Side-chain swaps in an antibody Fv against Arabidopsis DJ1C

The target was Protein DJ-1 homolog C (DJ1C) from Arabidopsis thaliana.

Target sequence: KKVLVPIGYGTEEIEAVVLVDVLRRAGADVTVASVEQKLEVEGSSGTRLLADVLISKCADQVYDLVALPGGMPGAVRLRDCEILEKIMKRQAEDKRLYGAISMAPAITLLPWGLLTRKRTTGHPAFFGKLPTFWAVKTNIQISGELTTSRGPGTSFQFALSLAEQLF

Starting Fv, with heavy chain (HC) and light chain (LC) each numbered sequentially: VH: EVQLVQSGAEVKKPGASVKVSCKASGYTFTDYYIHWVRQAPGQGLEWIGGINPDSGYTVYRRKFQGRVTMTADTSTSTVYMELSSLRSEDTAVYYCARDYYEGMDVWGQGTLVTVSS VL: DVQVTQSPSSLSASVGDRVTITCRSSQSLVYSEGNTYLSWYLHKPGKAPQLLIYEVSNRFSGVPDRFSGSGSGTDFTLTISSLQPEDFATYYCMQYTQFPYTFGQGTKVEIK

In silico complex, binder last:
């Protein structure tokens, strides 16, 4: 099972590292991709993270799961990455799994148009930006091929849910 | 068994209000949305609005805005629809239906509301 | 608002006939994720409506395989391959892509 975890400047370290660690322990082939111009990126709390590849190497790959960590400005960096947007739209169109935690549902997925009729949760501070009728306050929310979660405190639950859906 | 059971038929005068209940059972109440749909005599189906029972947020068709209120009581797994300032053209069978994963997959039995002088 | 229009408004058919009902939306129902939220319902007087098809072509659990849905964009079709006595009813399509949800006018299928 192939998994993509993109990261950028200001990515939330707990969310990214828990995703990678849990999914690799579950047996997934996880690629950590930088959306920046270099492999080393600084997370939202100052931790230096080293990606496996630049996102440009992922443009034509097919993933069983693409999972987005949050963080500010990390979620914005992901939103503004055109290559990642194309990967995610293709993921959704092909009904392949994708996930977003914390700020990523509201900041990254919503502008891409990927929340239509999706029962979605997200970071409490950004809950009001989610589509009002559809938004929920659950810790983990599965809505078809999309899984969303609230933040660092739900990172393990989020990653375990994705692992269960993959296997 | 998943069920939506509605309150009984009502006869009302113009200008009055009616409140119809829809009790859900057999599933986790807050995992689905509840919508209300009516059918006036000789007419097709008309969507009125819906409620997210988890959050309490509602959406109403514009023609009913200001006259309809939907509420949810999670302790009894019941949704209510109240329609005020009733007119003769509000005479219809009113249905509740749960919605989300597979569209409106389970419907209540319907409640006839008759508005007459 | 998205309007949906059904054709025909009524038809007469015999048991065993193939029946086709069309539904046309005023705008495309295709979204960026590729899902199309168009459903079909069967409605008999005195009964609640029954879901037949969701997301254009997915048969709801327990619905006989003689019912099928197809279409894309703005044009959608419900087909009953061999009409049975219990299929005489009024059929509605509905778009549930965006609020307000909107139903077609209905198609009454009557015994010939």
């Amino acid at each position: 099972k192939k998994v993509l975890v993109p990261i950028g400047y200001g990515t939330e370290e707990i969310e990214a590292v828990v995703l990678v660690d849990v999914l690799r322990r579950a047996g997934a082939d996880v690629t950590v991709a930088s959306v920046e111009q270099k492999l080393e990126v600084e997370g939202s709390s100052g931790t230096r993270l080293l990606a496996d590849v630049l996102i440009s190497k992922c443009a034509d790959q097919v993933y069983d799961l693409v999972a987005l960590p949050g963080g500010m400005p990390g979620a914005v960096r992901l939103r503004d990455c055109e290559i990642l947007e194309k990967i995610m739209k293709r993921q959704a169109e092909d009904k392949r799994l994708y996930g977003a935690i914390s700020m990523a549902p509201a900041i990254t997925l919503l502008p891409w148009g990927l929340l239509t009729r999706k029962r979605t949760t997200g970071h409490p501070a950004f809950f009001g930006k989610l589509p009002t009728f559809w938004a929920v306050k659950t810790n983990i929310q599965i809505s078809g091929e999309l899984t969303t979660s609230r933040g660092p405190g739900t990172s393990f639950q989020f990653a375990l849910s994705l692992a269960e859906q993959l296997f | 068994e998943v069920q939506l059971v509605q309150s009984g038929a009502e006869v009302k005068k113009p200008g009055a209000s009616v409140k119809v209940s829809c009790k859900a059972s057999g599933y986790t109440f807050t995992d689905y949305y509840i919508h209300w749909v009516r059918q006036a005599p000789g007419q097709g189906l008309e969507w009125i609005g819906g409620i997210n029972p988890d959050s309490g947020y509602t959406v109403y068709r514009r023609k009913f805005q200001g006259r309809v209120t939907m509420t949810a009581d999670t302790s009894t797994s019941t949704v209510y629809m109240e329609l005020s300032s009733l007119r003769s053209e509000d005479t219809a069978v009113y249905y509740c239906a749960r919605d989300y994963y597979e569209g409106m997959d389970v419907w209540g039995q319907g409640t006839l509301v008759t508005v007459s002088s | 608002d998205v309007q949906v229009t059904q054709s025909p408004s009524s038809l007469s058919a015999s048991v065993g006939d193939r029946v086709t009902i069309t539904c046309r939306s005023s705008q495309s129902l295709v979204y960026s994720e590729g899902n199309t939220y168009l459903s079909w319902y069967l409605h008999k007087p005195g009964k609640a409506p029954q879901l037949l098809i969701y997301e254009v072509s997915n048969r709801f659990s327990g619905v006989p395989d003689r019912f099928s849905g197809s279409g894309s964009g703005t044009d959608f079709t419900l087909t009953i391959s061999s009409l049975q006595p219990e299929d005489f009813a009024t059929y509605y399509c509905m778009q549930y892509t965006q609020f307000p949800y909107t139903f077609g006018q209905g198609t009454k299928v009557e015994i010939k």

All structures and outcomes described here were predicted by computation, and none was checked in the laboratory.

1. The first mutant combined HC D31K + D99Y with LC S32E + N35Y + F99V. Predicted affinity fell far below that of the starting Fv, which remained the template. In that template, HC Asp99 formed a salt bridge with target Arg117, and LC Phe99 lay against target Phe133 and Trp134. LC Ser32 and Asn35 hydrogen-bonded to the target's Gly113 backbone and Lys95, respectively, while HC Asp31 grazed target Arg119. The mutant could not be placed reliably, so its contacts were unknown. Removing a salt bridge, shrinking an aromatic side chain and putting a lysine near an arginine could all have hurt, but their effects could not be separated.

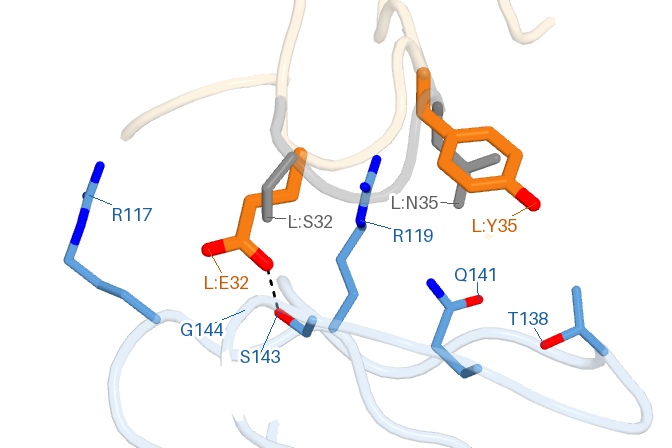
LC S32E + N35Y, with the old binder overlaid on the new pose, old side chains in gray, new ones in orange, and target residues including Arg117, Arg119 and Ser143 in blue. Each close-up shows one of several predicted models, with close polar atoms joined by dashes; the text goes by what most predictions agree on, which may be fewer bonds.

2. HC S55T was tried with LC Y31D + E33T + N35D + T97I. Computed binding went up sharply, and all five swaps entered the template. LC Asp35 turned a hydrogen bond with target Lys95 into salt bridges with target Lys95 and Lys118. LC Thr33 settled against target Ala92 and Leu114, and LC Asp31 against target Thr116, where the old side chains had only brushed the surface. HC Thr55 and LC Ile97 made marginal contact. Elsewhere, LC Glu55 lost its salt bridge to target Lys95, and LC Tyr96 its backbone hydrogen bond to target Arg117. An acid beside the lysines and a closer fit of the first LC loop plausibly outweighed those losses, although no swap was tested alone.

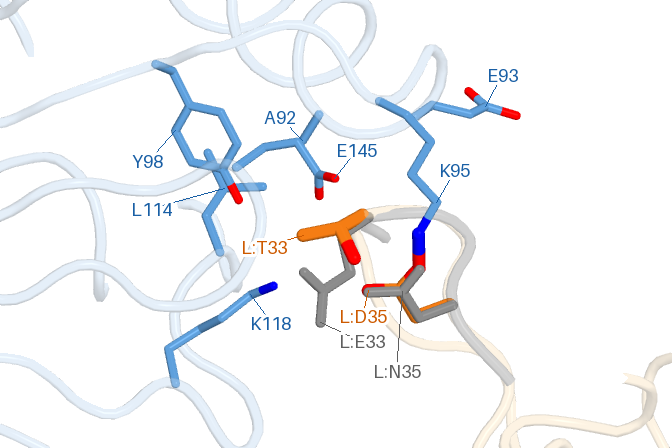
LC E33T + N35D near target Ala92, Lys95, Leu114 and Lys118.

3. With HC Y33L + N52M and LC D31S, predicted affinity fell steeply, and the template was kept. HC Tyr33 had done several jobs, resting its ring on target Phe133 and Trp134 and hydrogen-bonding to target Arg119 and the Trp134 backbone. HC Asn52 had bonded to the backbone of target Phe133 and Ala135, and LC Asp31 had leaned on target Thr116. No trustworthy pose emerged for the mutant. Leucine and methionine cannot reproduce those side-chain hydrogen bonds, which suggested that the exposed target backbone needed polar partners, though the LC swap may also have contributed.

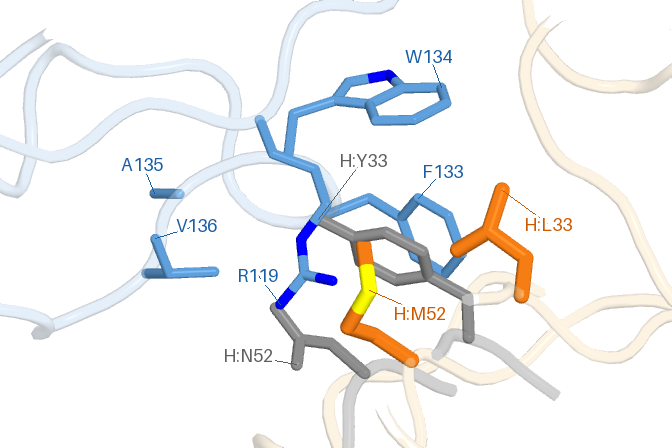
HC Y33L + N52M beside target Arg119, Phe133, Trp134 and Ala135.

4. HC Y57N + Y101T left computed binding about level, and neither swap was adopted. HC Tyr57 had covered target Thr132 and Phe133, whereas the asparagine kept only Thr132 and added a hydrogen bond to its backbone. HC position 101 exchanged a glancing contact with target Arg117 for one with target Gly144. Other contacts appeared too, including a hydrogen bond from HC Tyr100 to the target Ile142 backbone, without a net benefit. Neither of the replaced rings seemed essential.

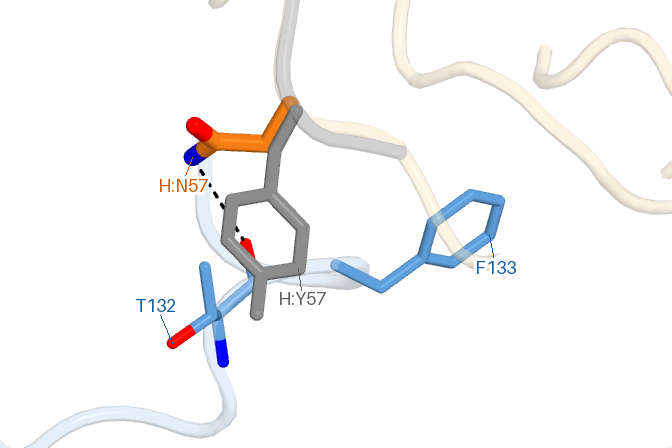
HC Y57N with target Thr132 and Phe133.

5. Pairing HC Y101T with LC T33S made no appreciable difference to predicted affinity, so the template stood. HC Thr101 found no lasting partner on the target. LC Ser33, lacking threonine's methyl group, stayed against target Ala92 but lost target Leu114, and its backbone bonded to that of target Glu93. HC Asp54 also let go of target Val136 and the Lys137 backbone. These changes were apparently minor or offset one another.

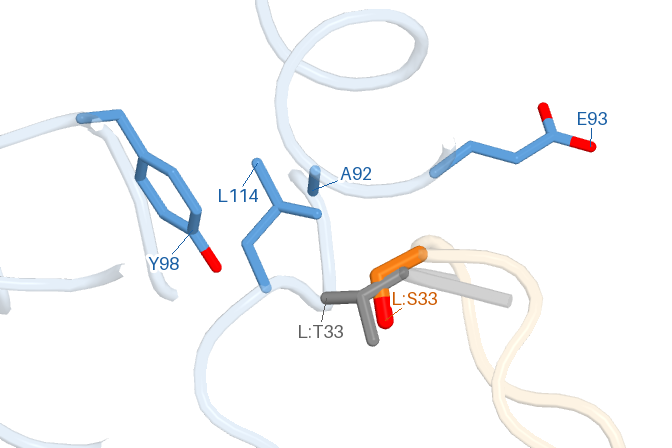
LC T33S among target Ala92, Glu93, Tyr98 and Leu114.

6. This mutant carried HC Y33F + Y57Q and LC S32N. Computed binding went down, and the template was unchanged. HC Phe33 preserved the ring contact with target Phe133 and Trp134 and lay against target Arg119, but without a hydroxyl it lost the hydrogen bonds to Arg119 and the Trp134 backbone. HC Gln57 touched target Thr132 but no longer Phe133. At LC position 32, the hydrogen bond moved from the target's Gly113 backbone to its Trp112 backbone. The missing hydroxyl was the likeliest cause, since removing the ring at HC position 57 had been tolerated in mutant 4, but it was not isolated.

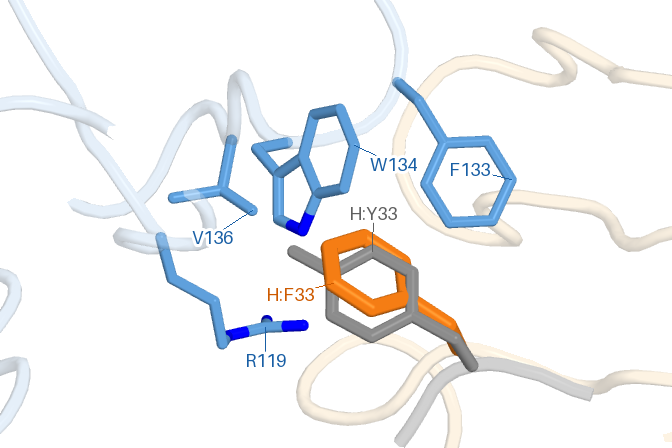
HC Y33F next to target Arg119, Phe133, Trp134 and Val136.

7. HC Y101S + E102Y was combined with LC T33S. Predicted affinity rose slightly, and this mutant became the template. Neither new HC residue held a steady contact with the target, and LC Ser33 kept target Ala92 while giving up target Leu114. The contacts did not explain the small gain.

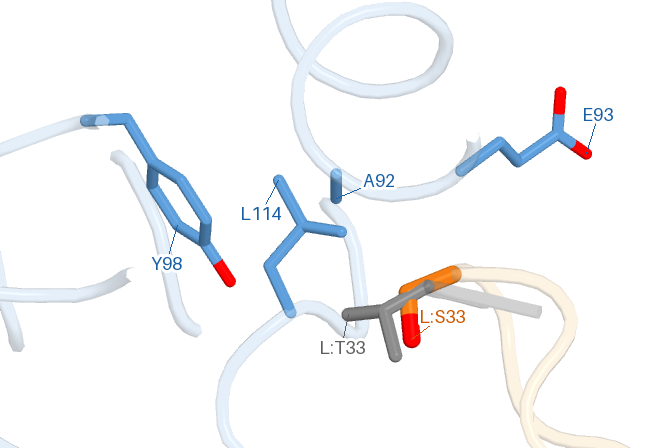
LC T33S and the target surface around Ala92, Glu93 and Leu114.

8. On introducing HC D31Q + D99E, computed binding went down, and both aspartates stayed in the template. There, HC Asp31 formed a salt bridge with target Arg119, whereas the neutral glutamine offered only a backbone hydrogen bond. HC Glu99 retained the salt bridge to target Arg117 and also reached target Trp134. Its neighbour HC Tyr100, however, lost its contacts with target Arg117, Arg119 and Ser143, and new backbone bonds from HC Ser101 and LC Tyr96 to target Arg117 did not make up the deficit. The lost charge at HC position 31, a loop displaced by the longer acid at HC position 99, or both could have been responsible.

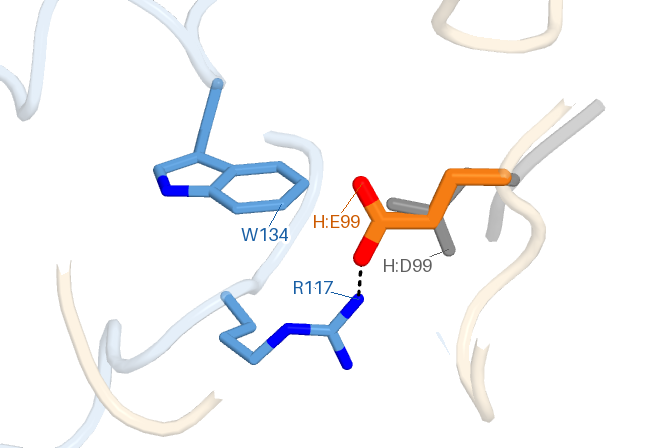
HC D99E with target Arg117 and Trp134.

9. LC S32N on its own left predicted affinity essentially unchanged and was not taken into the template. Like the serine in this template, the asparagine hydrogen-bonded to the target Trp112 backbone and sat against target Gly113. It also reached target Lys89, while the adjacent LC Ser33 traded its contact with target Ala92 for a backbone bond to target Glu93. Either small polar side chain appeared able to serve this site.

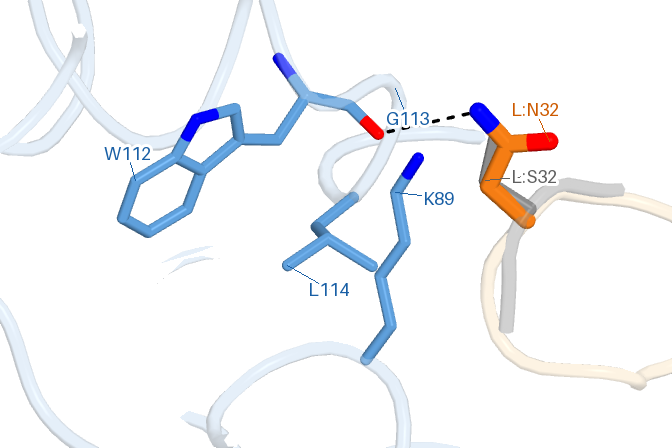
LC S32N near target Lys89, Trp112, Gly113 and Leu114.

10. HC S101P was paired with LC S32N. Computed binding went up, and both swaps were carried forward. HC Ser101 had lacked a stable target contact, but the proline's backbone hydrogen-bonded to target Arg117, taking over that role from HC Tyr100. LC Asn32 made the same contacts as the serine. Because the LC swap alone had been neutral on the same template, the gain pointed to the proline, by itself or together with the asparagine. Proline restricts the backbone and may have held the loop in a shape suited to target Arg117.

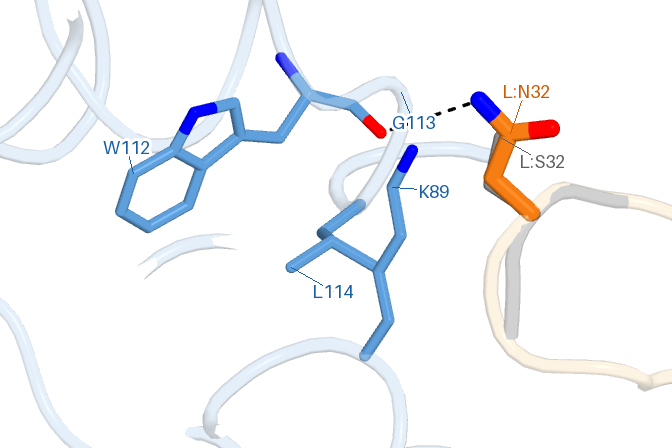
LC S32N alongside target Trp112 and Gly113, with Lys89 and Leu114 also drawn.

11. With HC V59I and LC S33T, predicted affinity held about steady, and the template was retained. HC Ile59 met target Phe133 just as the valine had. LC Thr33 regained target Leu114 in addition to Ala92, and LC Asn32 picked up target Lys89. Both swapped sites seemed to have room for an extra carbon without rewarding it.

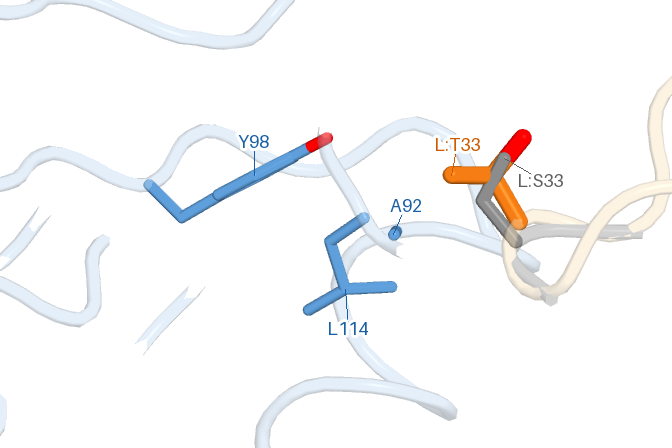
LC S33T beside target Ala92, Tyr98 and Leu114.

12. HC T30D together with LC S33T gave much the same computed binding as the template, which stayed in place. HC position 30 bonded to target Arg119 through its backbone both before and after, and the new acid formed no salt bridge. That probably explained why the side chain mattered little. LC Thr33 again added contact with target Leu114, to no evident advantage.

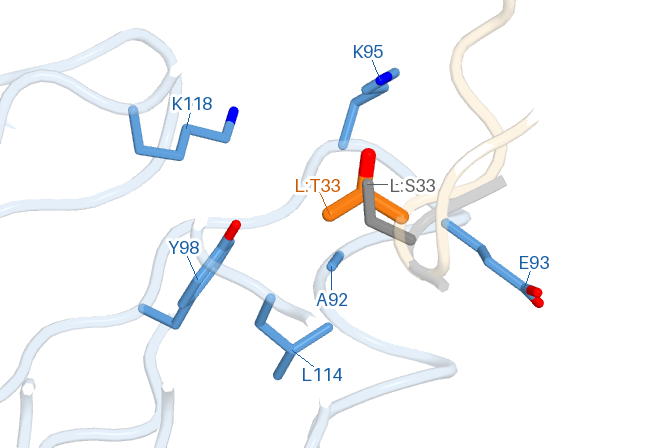
LC S33T with target residues including Ala92, Lys95, Leu114 and Lys118.

13. HC Y57N was tried alone. Predicted affinity rose a little, and the swap joined the template. The asparagine stayed against target Thr132 and gave up the tyrosine's contact with target Phe133, so no new interaction accounted for the gain. The same swap had been neutral alongside HC Y101T on an earlier template, suggesting a small effect that depended on its surroundings.

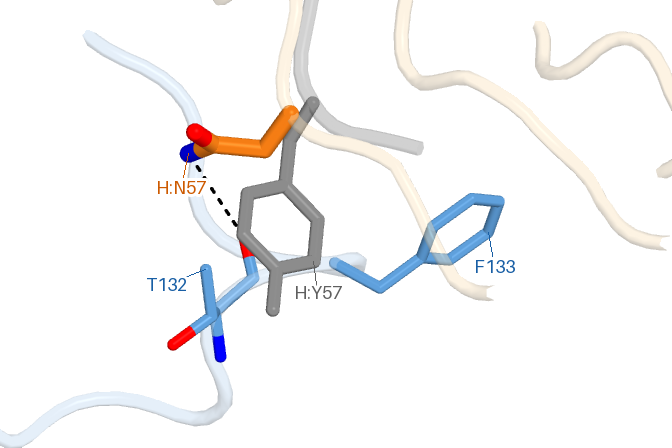
HC Y57N next to target Thr132 and Phe133.

14. HC N52L + D99Q sent computed binding far down, and the template was kept. HC Asn52 had hydrogen-bonded to the backbone of target Phe133 and Ala135, and HC Asp99 had paired with target Arg117. The mutant's position on the target was too uncertain to assign contacts. Leucine has no polar side-chain group and glutamine no charge, so loss of either interaction was a plausible cause. Each position had also been changed in an earlier mutant that fared very poorly, although neither was ever swapped alone.

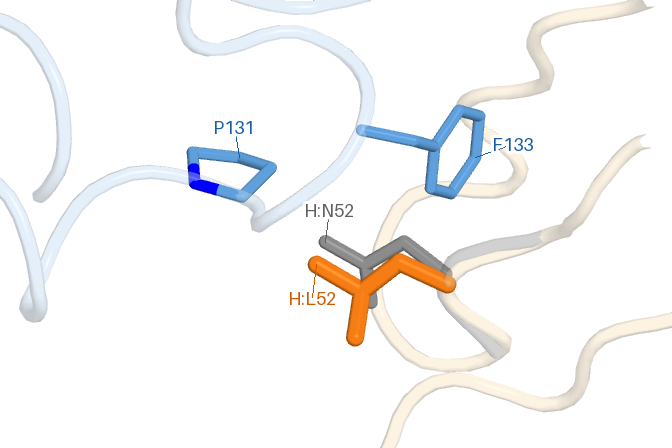
HC N52L with target Pro131 and Phe133, the old binder overlaid on the new pose.

The best design overall was mutant 13, which had a confidently modelled interface and a predicted affinity far above that of the starting Fv. Relative to the start, it carried HC S55T + Y57N + Y101P + E102Y and LC Y31D + S32N + E33S + N35D + T97I.

Final sequence: VH: EVQLVQSGAEVKKPGASVKVSCKASGYTFTDYYIHWVRQAPGQGLEWIGGINPDTGNTVYRRKFQGRVTMTADTSTSTVYMELSSLRSEDTAVYYCARDYPYGMDVWGQGTLVTVSS VL: DVQVTQSPSSLSASVGDRVTITCRSSQSLVDNSGDTYLSWYLHKPGKAPQLLIYEVSNRFSGVPDRFSGSGSGTDFTLTISSLQPEDFATYYCMQYIQFPYTFGQGTKVEIK

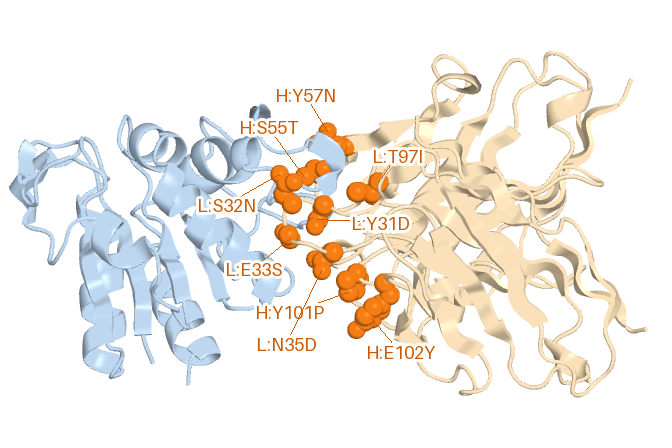
The whole final complex, with the target in pale blue, the binder in pale orange and the side chains that differ from the start as orange spheres.

The predictions favored a binder that met the target's basic residues with short acids: HC Asp99 for target Arg117, HC Asp31 for target Arg119 and LC Asp35 for target Lys95. Tyrosines surrounded the arginines, with LC Tyr37, Tyr96 and Tyr101 at target Arg117 and HC Tyr100 at target Arg119, and proline was preferred at HC position 101. The target's stretch from Phe133 to Ala135 appeared to need both aromatic contact and hydrogen bonds, supplied by LC Phe99, the ring and hydroxyl of HC Tyr33, and the amide of HC Asn52. Small polar residues suited LC positions 32 and 33 and HC position 57, while slightly more bulk at LC position 33 or HC position 59 brought no predicted gain.

The changes to avoid, inferred from mutants with several swaps at once, were neutralizing or lengthening HC Asp99, removing or reversing the charge of HC Asp31, and stripping the hydrogen-bonding groups from HC Tyr33 or Asn52. With less certainty, the predictions also argued against shrinking LC Phe99 or placing a bulky ring at LC position 35.